Designing a minibinder against a Prevotella endonuclease

An isoleucine on a helix of the target, an endonuclease from Prevotella, meets side chains from two helices of the starting minibinder. Much of the surrounding site is rich in arginine and lysine. All structures and outcomes here come from computation, not measurement.

Target sequence: MKNTKETWKPITCTDNVKYEVSSKGNVRNLKTGRILKPFYNTQGYARVDLTSANNDKTKKTRKLVHRLVAQTFIPNNDQSKTIINHKDENPRNNSVANLEWCTNKYNANYGTRIERVAKGKSKPIQQLDMKTGLIIATYPSLKEAGLSTGIYKSNISIVARGKGKSAGGYGWRYTK

Starting binder: SEFDDFNDQEKAIAEDMFAYILARDEQPSLQQYFDLIAALQEKYGADGDDVLMILYAVLEELN

Modelled complex:
């Protein structure tokens, strides 16, 4: 495909600041003329931050690029098709030709990724003395920390995520 | 972390996922994950792709 076939259409998620998305997965702000630099999550999916139409640059809405492309360029008359599949299984290829509406059950990319992420290498977790902050022990996983200490792994997880002060009388954090 | 950038709805979805996954002795099956995604889409009126991205972040945190 030649670059002269890239087409642009407006995104309707902002009130006063126009953004456009292209058939090749680019997003631009019409007022400034700049193409937005995407952010990628660990699974390779591209996202952009769109600023509020009221000129409050501290208010941003994070949007998935592939969803913006599909919603803008691909009609969807089937309410059971609620997600977008990458036909080549490459989440960085957000051209319209590579995207299709699908159901959750038929998206092999998502099923494979869920299984891979769920089987990913366990993060070591540290048990900390509440008074000194010193590491009492390191466990190879949240599951192993729970089994070794008898403390519910859900409580350990809450603390390690920064949502609680202690579990079982200890501090908890993931290693880097 | 990715969670620091979540809005209030995304955080609520993530906490529901943590609660669901961590209540179990074993990893949910793939079908159970799809059922969870569908239930959270309905509960919060959220897009399935967005719920999937939250699930990835939750699973990475729990590894």
């Amino acid at each position: 495909m030649k670059n002269t076939k890239e087409t642009w259409k407006p995104i309707t998620c902002t009130d006063n600041v126009k953004y456009e998305v292209s058939s090749k997965g680019n997003v631009r702000n019409l007022k400034t003329g700049r193409i937005l630099k995407p952010f990628y999550n660990t699974q390779g999916y591209a996202r952009v931050d769109l600023t509020s139409a009221n000129n409050d640059k501290t208010k941003k809405t994070r949007k998935l690029v592939h969803r913006l492309v599909a919603q803008t360029f691909i009609p969807n008359n089937d309410q059971s098709k609620t997600i977008i599949n990458h036909k080549d299984e490459n989440p960085r290829n957000n051209s319209v030709a590579n995207l299709e509406w699908c159901t959750n059950k038929y998206n092999a990319n998502y099923g494979t990724r869920i299984e891979r992420v769920a089987k990913g290498k366990s993060k070591p977790i540290q048990q900390l003395d509440m008074k000194t902050g010193l590491i009492i022990a390191t466990y190879p996983s949240l599951k192993e920390a729970g089994l070794s200490t008898g403390i519910y792994k859900s409580n350990i997880s809450i603390v390690a995520r920064g949502k609680g002060k202690s579990a079982g009388g200890y501090g908890w954090r993931y290693t880097k | 972390s990715e969670f620091d950038d979540f809005n209030d709805q995304e955080k609520a979805i993530a906490e529901d996922m943590f609660a669901y996954i961590l209540a179990r002795d074993e990893q949910p099956s793939l079908q159970q994950y799809f059922d969870l995604i569908a239930a959270l889409q309905e509960k919060y009126g959220a897009d399935g792709d967005d719920v999937l991205m939250i699930l990835y972040a939750v699973l990475e945190e729990l590894n």

That isoleucine is Ile114. Each trial alters the reference, the best design so far, which stays in place unless a variant improves on it. Substituted residues always belong to the binder, and the partners they touch belong to the target.

Problem 1. Glu15 forms a salt bridge with Arg161, and Glu61 with Lys123. Do p.Glu15Asp and p.Glu61Asp leave the target bound more firmly in the prediction?

Solution. No, predicted binding is about as firm. Both bridges survive, and Asp15 adds one to Lys163. Shorter acids apparently suffice.

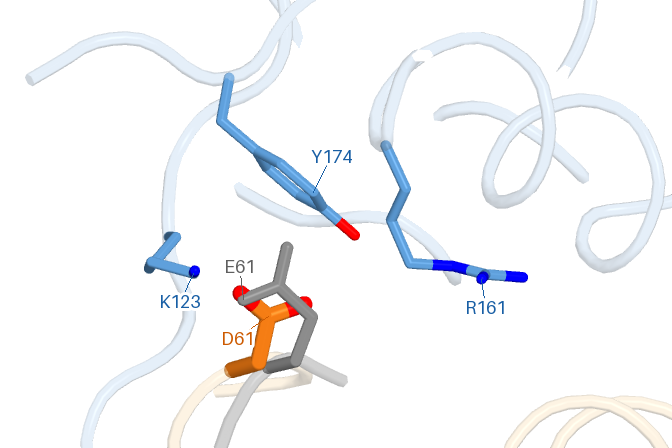
p.Glu61Asp near target Lys123, Arg161 and Tyr174, with the old side chain gray, the new orange and the target's residues blue. Only one of the repeated predictions is pictured each time, with dashes for its possible hydrogen bonds; some don't hold up in repeat predictions, and the text doesn't count them.

Problem 2. Glu2 grazes Asn41, and Tyr33 rests on Ile114. Does the variant with p.Glu2Lys and p.Tyr33Met retain less predicted affinity?

Solution. Yes, far less is predicted, and no reliable pose emerges. Reversing a charge near a basic surface or removing a ring from Ile114 could be responsible.

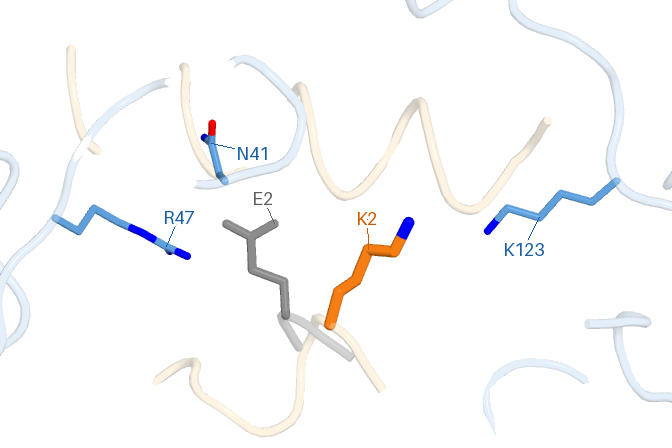
p.Glu2Lys, overlaid on the earlier pose, with target Asn41, Arg47 and Lys123.

Problem 3. Phe34 brushes Asn104, Gly111 and Ile114, while Tyr56 lies against Gln43, Arg113 and Ile114. After p.Phe34Tyr and p.Tyr56Phe, is the binder predicted to attach better?

Solution. Yes, modelled attachment improves, and this becomes the reference. Tyr34 meets Asn104 and hydrogen-bonds to the Gly111 backbone, while Phe56 adds Tyr45 and Val117. Either substitution may supply the gain.

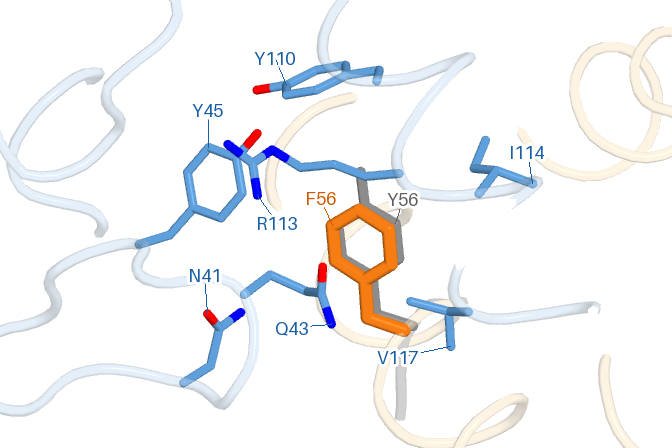
p.Tyr56Phe among target Gln43, Tyr45, Ile114 and Val117.

Problem 4. Asp5 touches Arg62, Leu40 has no steady partner, and Phe56 sits among Gln43, Tyr45, Arg113, Ile114 and Val117. Do p.Asp5Tyr, p.Leu40Gly and p.Phe56Tyr give a firmer predicted hold?

Solution. Yes, the computed hold is firmer, and all three carry forward. Tyr5 only skims Arg62, and Tyr56 keeps the same neighbours. Binder Gln41 gains hydrogen bonds to Thr82 and Asn104, so the benefit may be indirect.

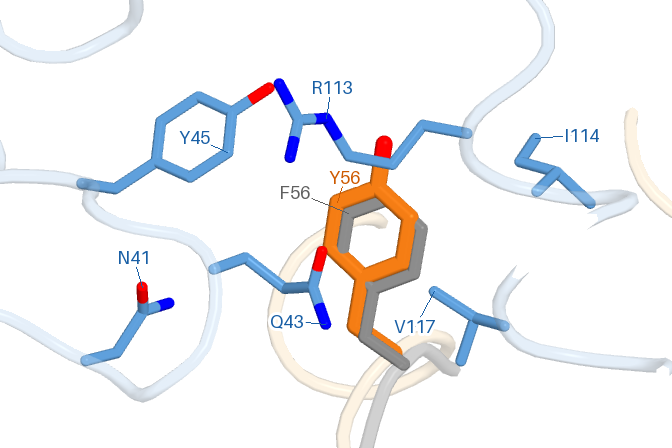
p.Phe56Tyr among target Gln43, Tyr45, Arg113 and Ile114.

Problem 5. Tyr33 leans on Ile114, and Leu52 grazes Asn107 and Ile114. Do p.Tyr33Leu and p.Leu52Val leave less predicted affinity?

Solution. Yes, predicted affinity falls. Leu33 still reaches Ile114, while Val52 only brushes Tyr45, Ile83 and Asn107. Smaller side chains probably cover the isoleucine less well.

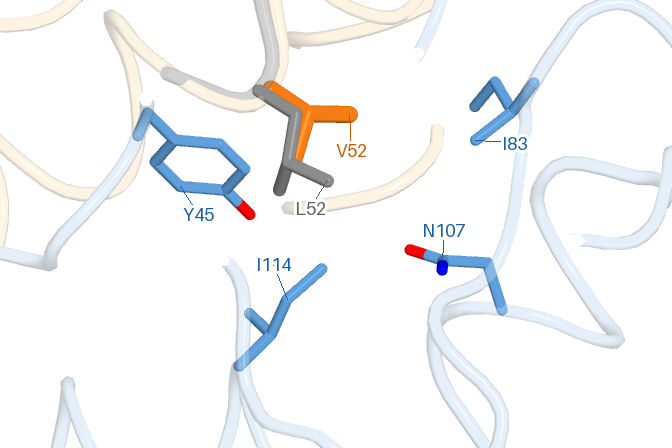
p.Leu52Val with target Tyr45, Ile83, Asn107 and Ile114.

Problem 6. Asp47 pairs with Arg67, and Met53 nestles against target Tyr45, Arg47 and Leu64. Is attachment expected to improve after p.Asp47Glu and p.Met53Glu?

Solution. No, predicted attachment is far worse, with no dependable pose. A carboxylate may be costly to bury where methionine fits, though the longer acid at 47 could also matter.

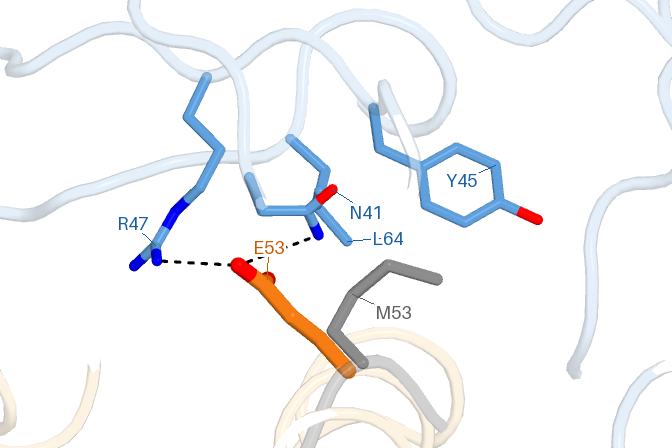
p.Met53Glu with target Tyr45, Arg47 and Leu64.

Problem 7. Tyr34 contacts Asn104, Lys105 and Ala108, and Asp47 bridges to Arg67. Do p.Tyr34Trp and p.Asp47Tyr make modelled binding firmer?

Solution. No, it is predicted to be about as firm. Trp34 reaches Tyr110 and Ile114 and hydrogen-bonds to the Lys105 backbone. Tyr47 rests on Arg67 and bonds to Gln71. These contacts may offset the lost salt bridge.

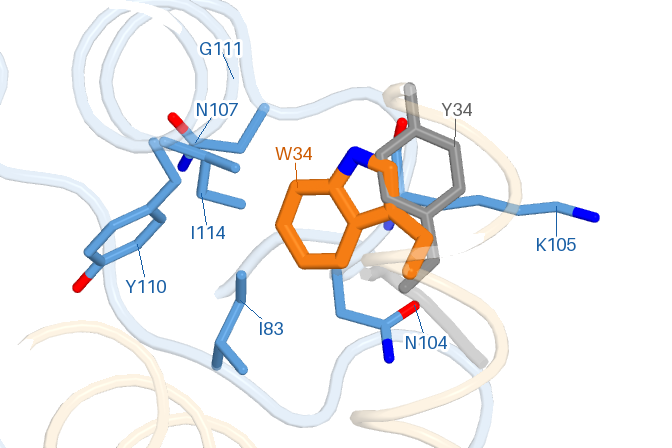
p.Tyr34Trp with target Asn104, Lys105, Tyr110 and Ile114.

Problem 8. Glu2 touches Asn41, and Tyr56 fills its pocket beside Ile114. Does the variant with p.Glu2Thr and p.Tyr56Phe keep less computed affinity?

Solution. Yes, computed affinity drops. Thr2 has no lasting contact, Phe56 keeps the pocket partners, and binder Glu60 loses its hydrogen bond to Gln43. Phe56 also features in the gain of trial 3, so position 2 may matter here.

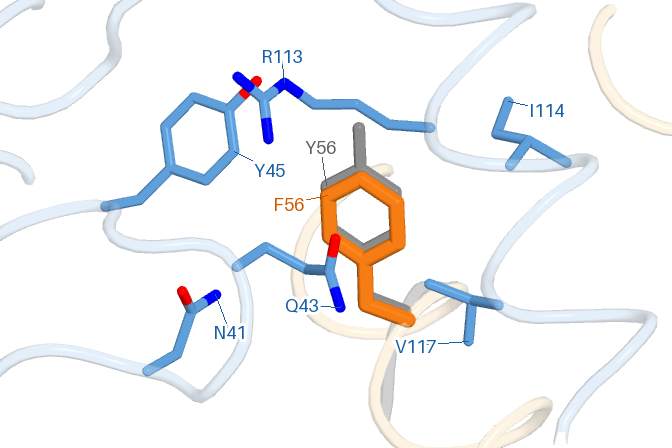
p.Tyr56Phe with target Gln43, Tyr45 and Arg113.

Problem 9. Glu2 meets Asn41, Met53 lies on Tyr45 and Leu64, and Tyr56 spans Tyr45 and Ile114. After p.Glu2Leu, p.Met53Tyr and p.Tyr56Ile, is predicted attachment better?

Solution. No, it is modelled as far poorer, and the binder cannot be placed reliably. A rigid ring at 53 and a branched chain at 56 may fit badly, but neither is tested alone.

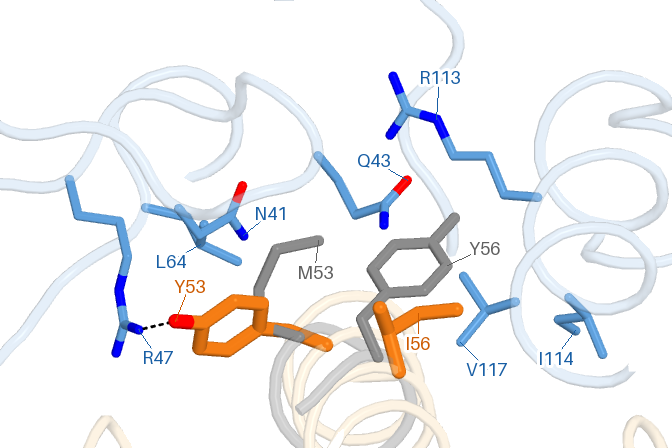
p.Tyr56Ile and p.Met53Tyr with target Gln43, Arg47, Leu64 and Ile114.

Problem 10. Gln31 has no regular partner, and Gln41 hydrogen-bonds to Thr82 and Asn104. Do p.Gln31Glu and p.Gln41Met tighten the predicted grip?

Solution. Yes, the modelled grip is firmer, and this variant becomes the reference. Met41 settles against Thr82, and the backbone of binder Tyr34 bonds to Asn104. Glu31 makes no steady contact, although its charge may suit the basic site.

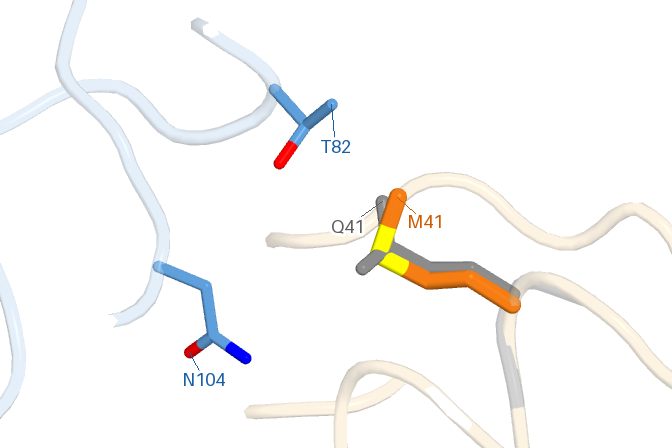
p.Gln41Met with target Thr82 and Asn104.

Problem 11. Leu22 covers Lys153, Ser154 and Ser157, Leu52 touches Ile114, and Leu59 meets Val117 and Ala118. Is less affinity expected with p.Leu22Pro, p.Leu52Val and p.Leu59Met?

Solution. Yes, less is expected. Pro22 merely grazes Lys153, Val52 loses Ile114, and Met59 keeps only Val117. Binder Arg24 also loses its backbone bond to Lys153, perhaps because proline distorts the first helix.

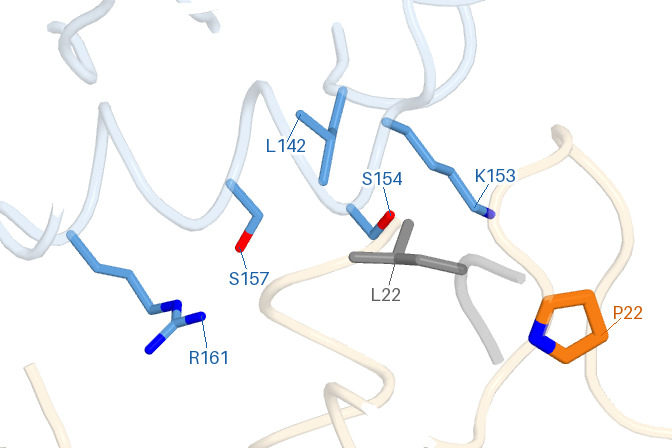
p.Leu22Pro with target Lys153, Ser154 and Ser157.

Problem 12. Ala38 skims Asn104, Asp50 skims Leu64, and Met53 sits against target Tyr45, Arg47 and Leu64. Do p.Ala38Leu, p.Asp50Trp and p.Met53Tyr improve computed attachment?

Solution. No, computed attachment is much worse, without a trustworthy pose. Three larger side chains may crowd the interface.

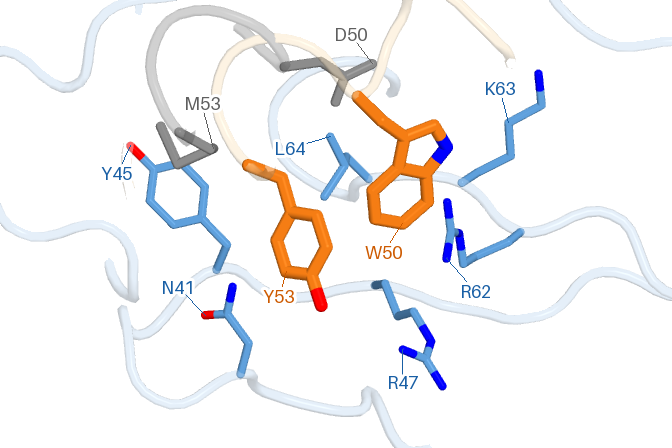
p.Met53Tyr and p.Asp50Trp with target Tyr45, Arg47, Arg62 and Leu64.

Problem 13. Glu15 bridges to Arg161 and touches Lys163, while Ala38 just reaches Asn104. Do p.Glu15Asp and p.Ala38Glu leave the target held more firmly in the model?

Solution. No, the predicted hold is about the same. Asp15 bridges to both basic residues, and Glu38 hydrogen-bonds to Asn104. Binder Tyr34 loses its packing against Asn104, possibly cancelling any benefit.

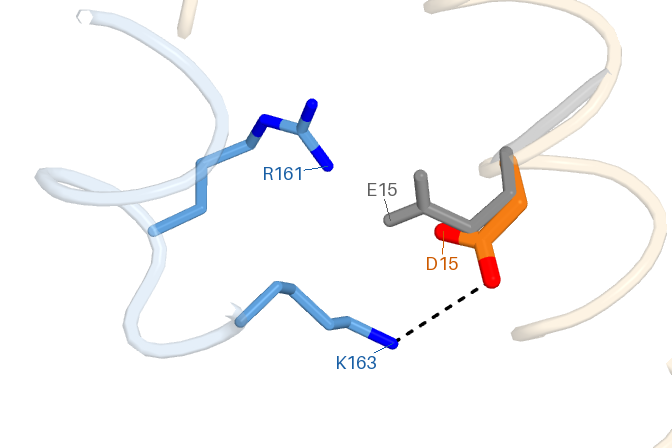
p.Glu15Asp with target Arg161 and Lys163.

Problem 14. Glu2 brushes Asn41 and Thr42, and Leu30 contacts Ala108, Asn109 and Ile114. Does the variant with p.Glu2Leu and p.Leu30Pro retain less modelled affinity?

Solution. Yes, modelled affinity falls sharply. Leu2 finds no stable partner, and Pro30 only skims Asn109 and Glu115. Proline gives up leucine's packing and may unsettle the second helix, while the lost acid may add to the cost.

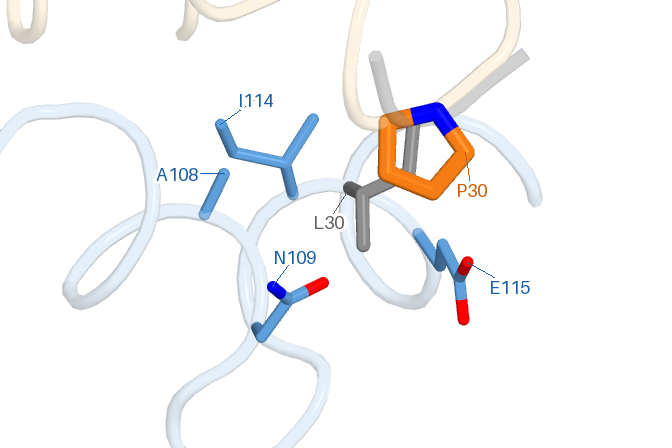
p.Leu30Pro with target Ala108, Asn109, Ile114 and Glu115.

Problem 15. Glu15 pairs with Arg161, and Tyr56 occupies its pocket by Ile114. After p.Glu15Met and p.Tyr56Phe, is the binder predicted to attach better?

Solution. No, it is predicted to attach far less well. Met15 has no steady contact, whereas Phe56 keeps its neighbours. The missing salt bridge is a plausible cause, though its effect is not isolated.

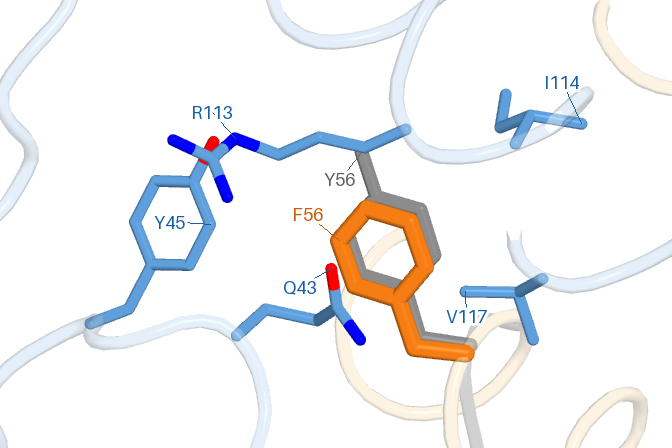
p.Tyr56Phe with target Tyr45, Arg113, Ile114 and Val117.

Problem 16. Glu2 lightly touches Asn41 and Thr42, and Phe6 has no consistent partner. Do p.Glu2Ile and p.Phe6Tyr leave less predicted affinity?

Solution. Yes, far less is predicted. Neither new residue engages the target steadily, and binder Leu30 and Tyr34 lose Ala108. The contacts do not explain so large a drop.

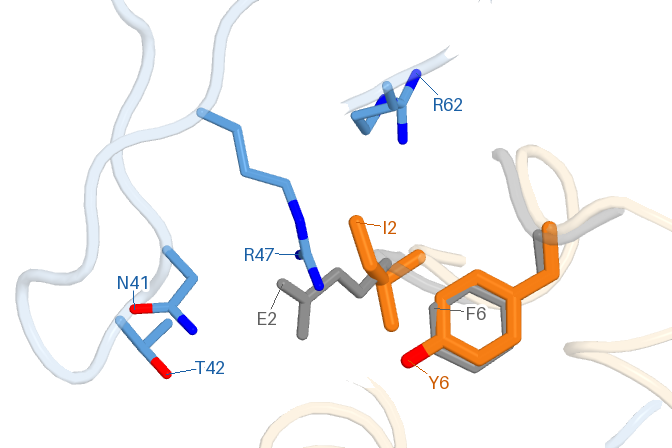
p.Glu2Ile and p.Phe6Tyr with target Asn41, Thr42, Arg47 and Arg62.

Problem 17. Tyr33 rests on Ile114 and Ala118, and Tyr56 lies beside Arg113, Ile114 and Val117. Do p.Tyr33Arg and p.Tyr56Arg give firmer computed binding?

Solution. No, computed binding is far weaker, and the pose is uncertain. Positive charges probably suit neither the hydrophobic patch nor its basic surroundings.

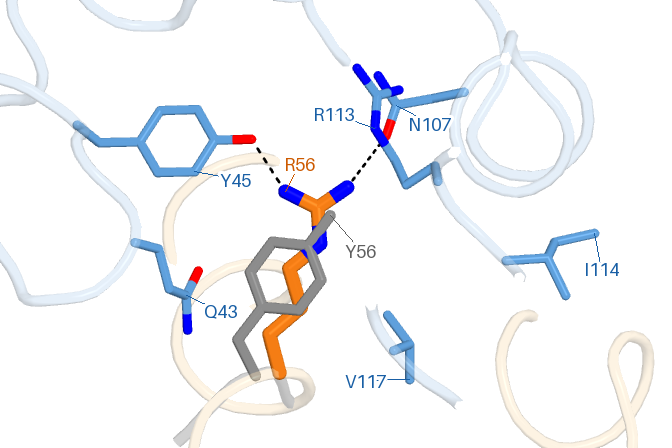
p.Tyr56Arg with target Tyr45, Arg113, Ile114 and Val117.

The best design is that of trial 10, predicted to bind far better than the start. It carries p.Asp5Tyr, p.Gln31Glu, p.Phe34Tyr, p.Leu40Gly and p.Gln41Met.

Final binder: SEFDYFNDQEKAIAEDMFAYILARDEQPSLEQYYDLIAAGMEKYGADGDDVLMILYAVLEELN

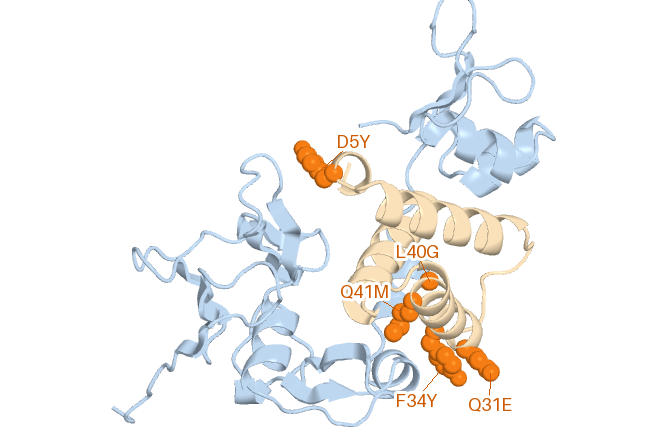
The final complex, with the target pale blue, the binder pale orange and side chains that differ from the start as orange spheres.

The predictions favor a hydrophobic cover for target Ile114 and its helix, built from binder Leu30, Tyr33, Leu52, Tyr56 and Leu59, with flexible Met53 against target Tyr45 and Leu64. They favor aromatic rings at binder positions 34 and 56, Leu22 beside target Lys153, and Met41 as a workable partner for target Thr82.

Around this core, they favor acids facing the target's basic residues: glutamate or aspartate at binder position 15 for Arg161 and at 61 for Lys123, and Asp49 for Arg67. Binder Asp47 shares that arginine but appears replaceable, and Glu60 supplies hydrogen bonds to Thr42 and Gln43. Binder Glu2 seems worth keeping despite its sparse contacts, since every variant replacing it fares worse.

Because substitutions always come in groups, these preferences are inferences. The predictions argue against proline in the contacting helices, smaller or positively charged side chains around target Ile114, an acid or a bulky ring at binder position 53, and losing the charge at binder position 15.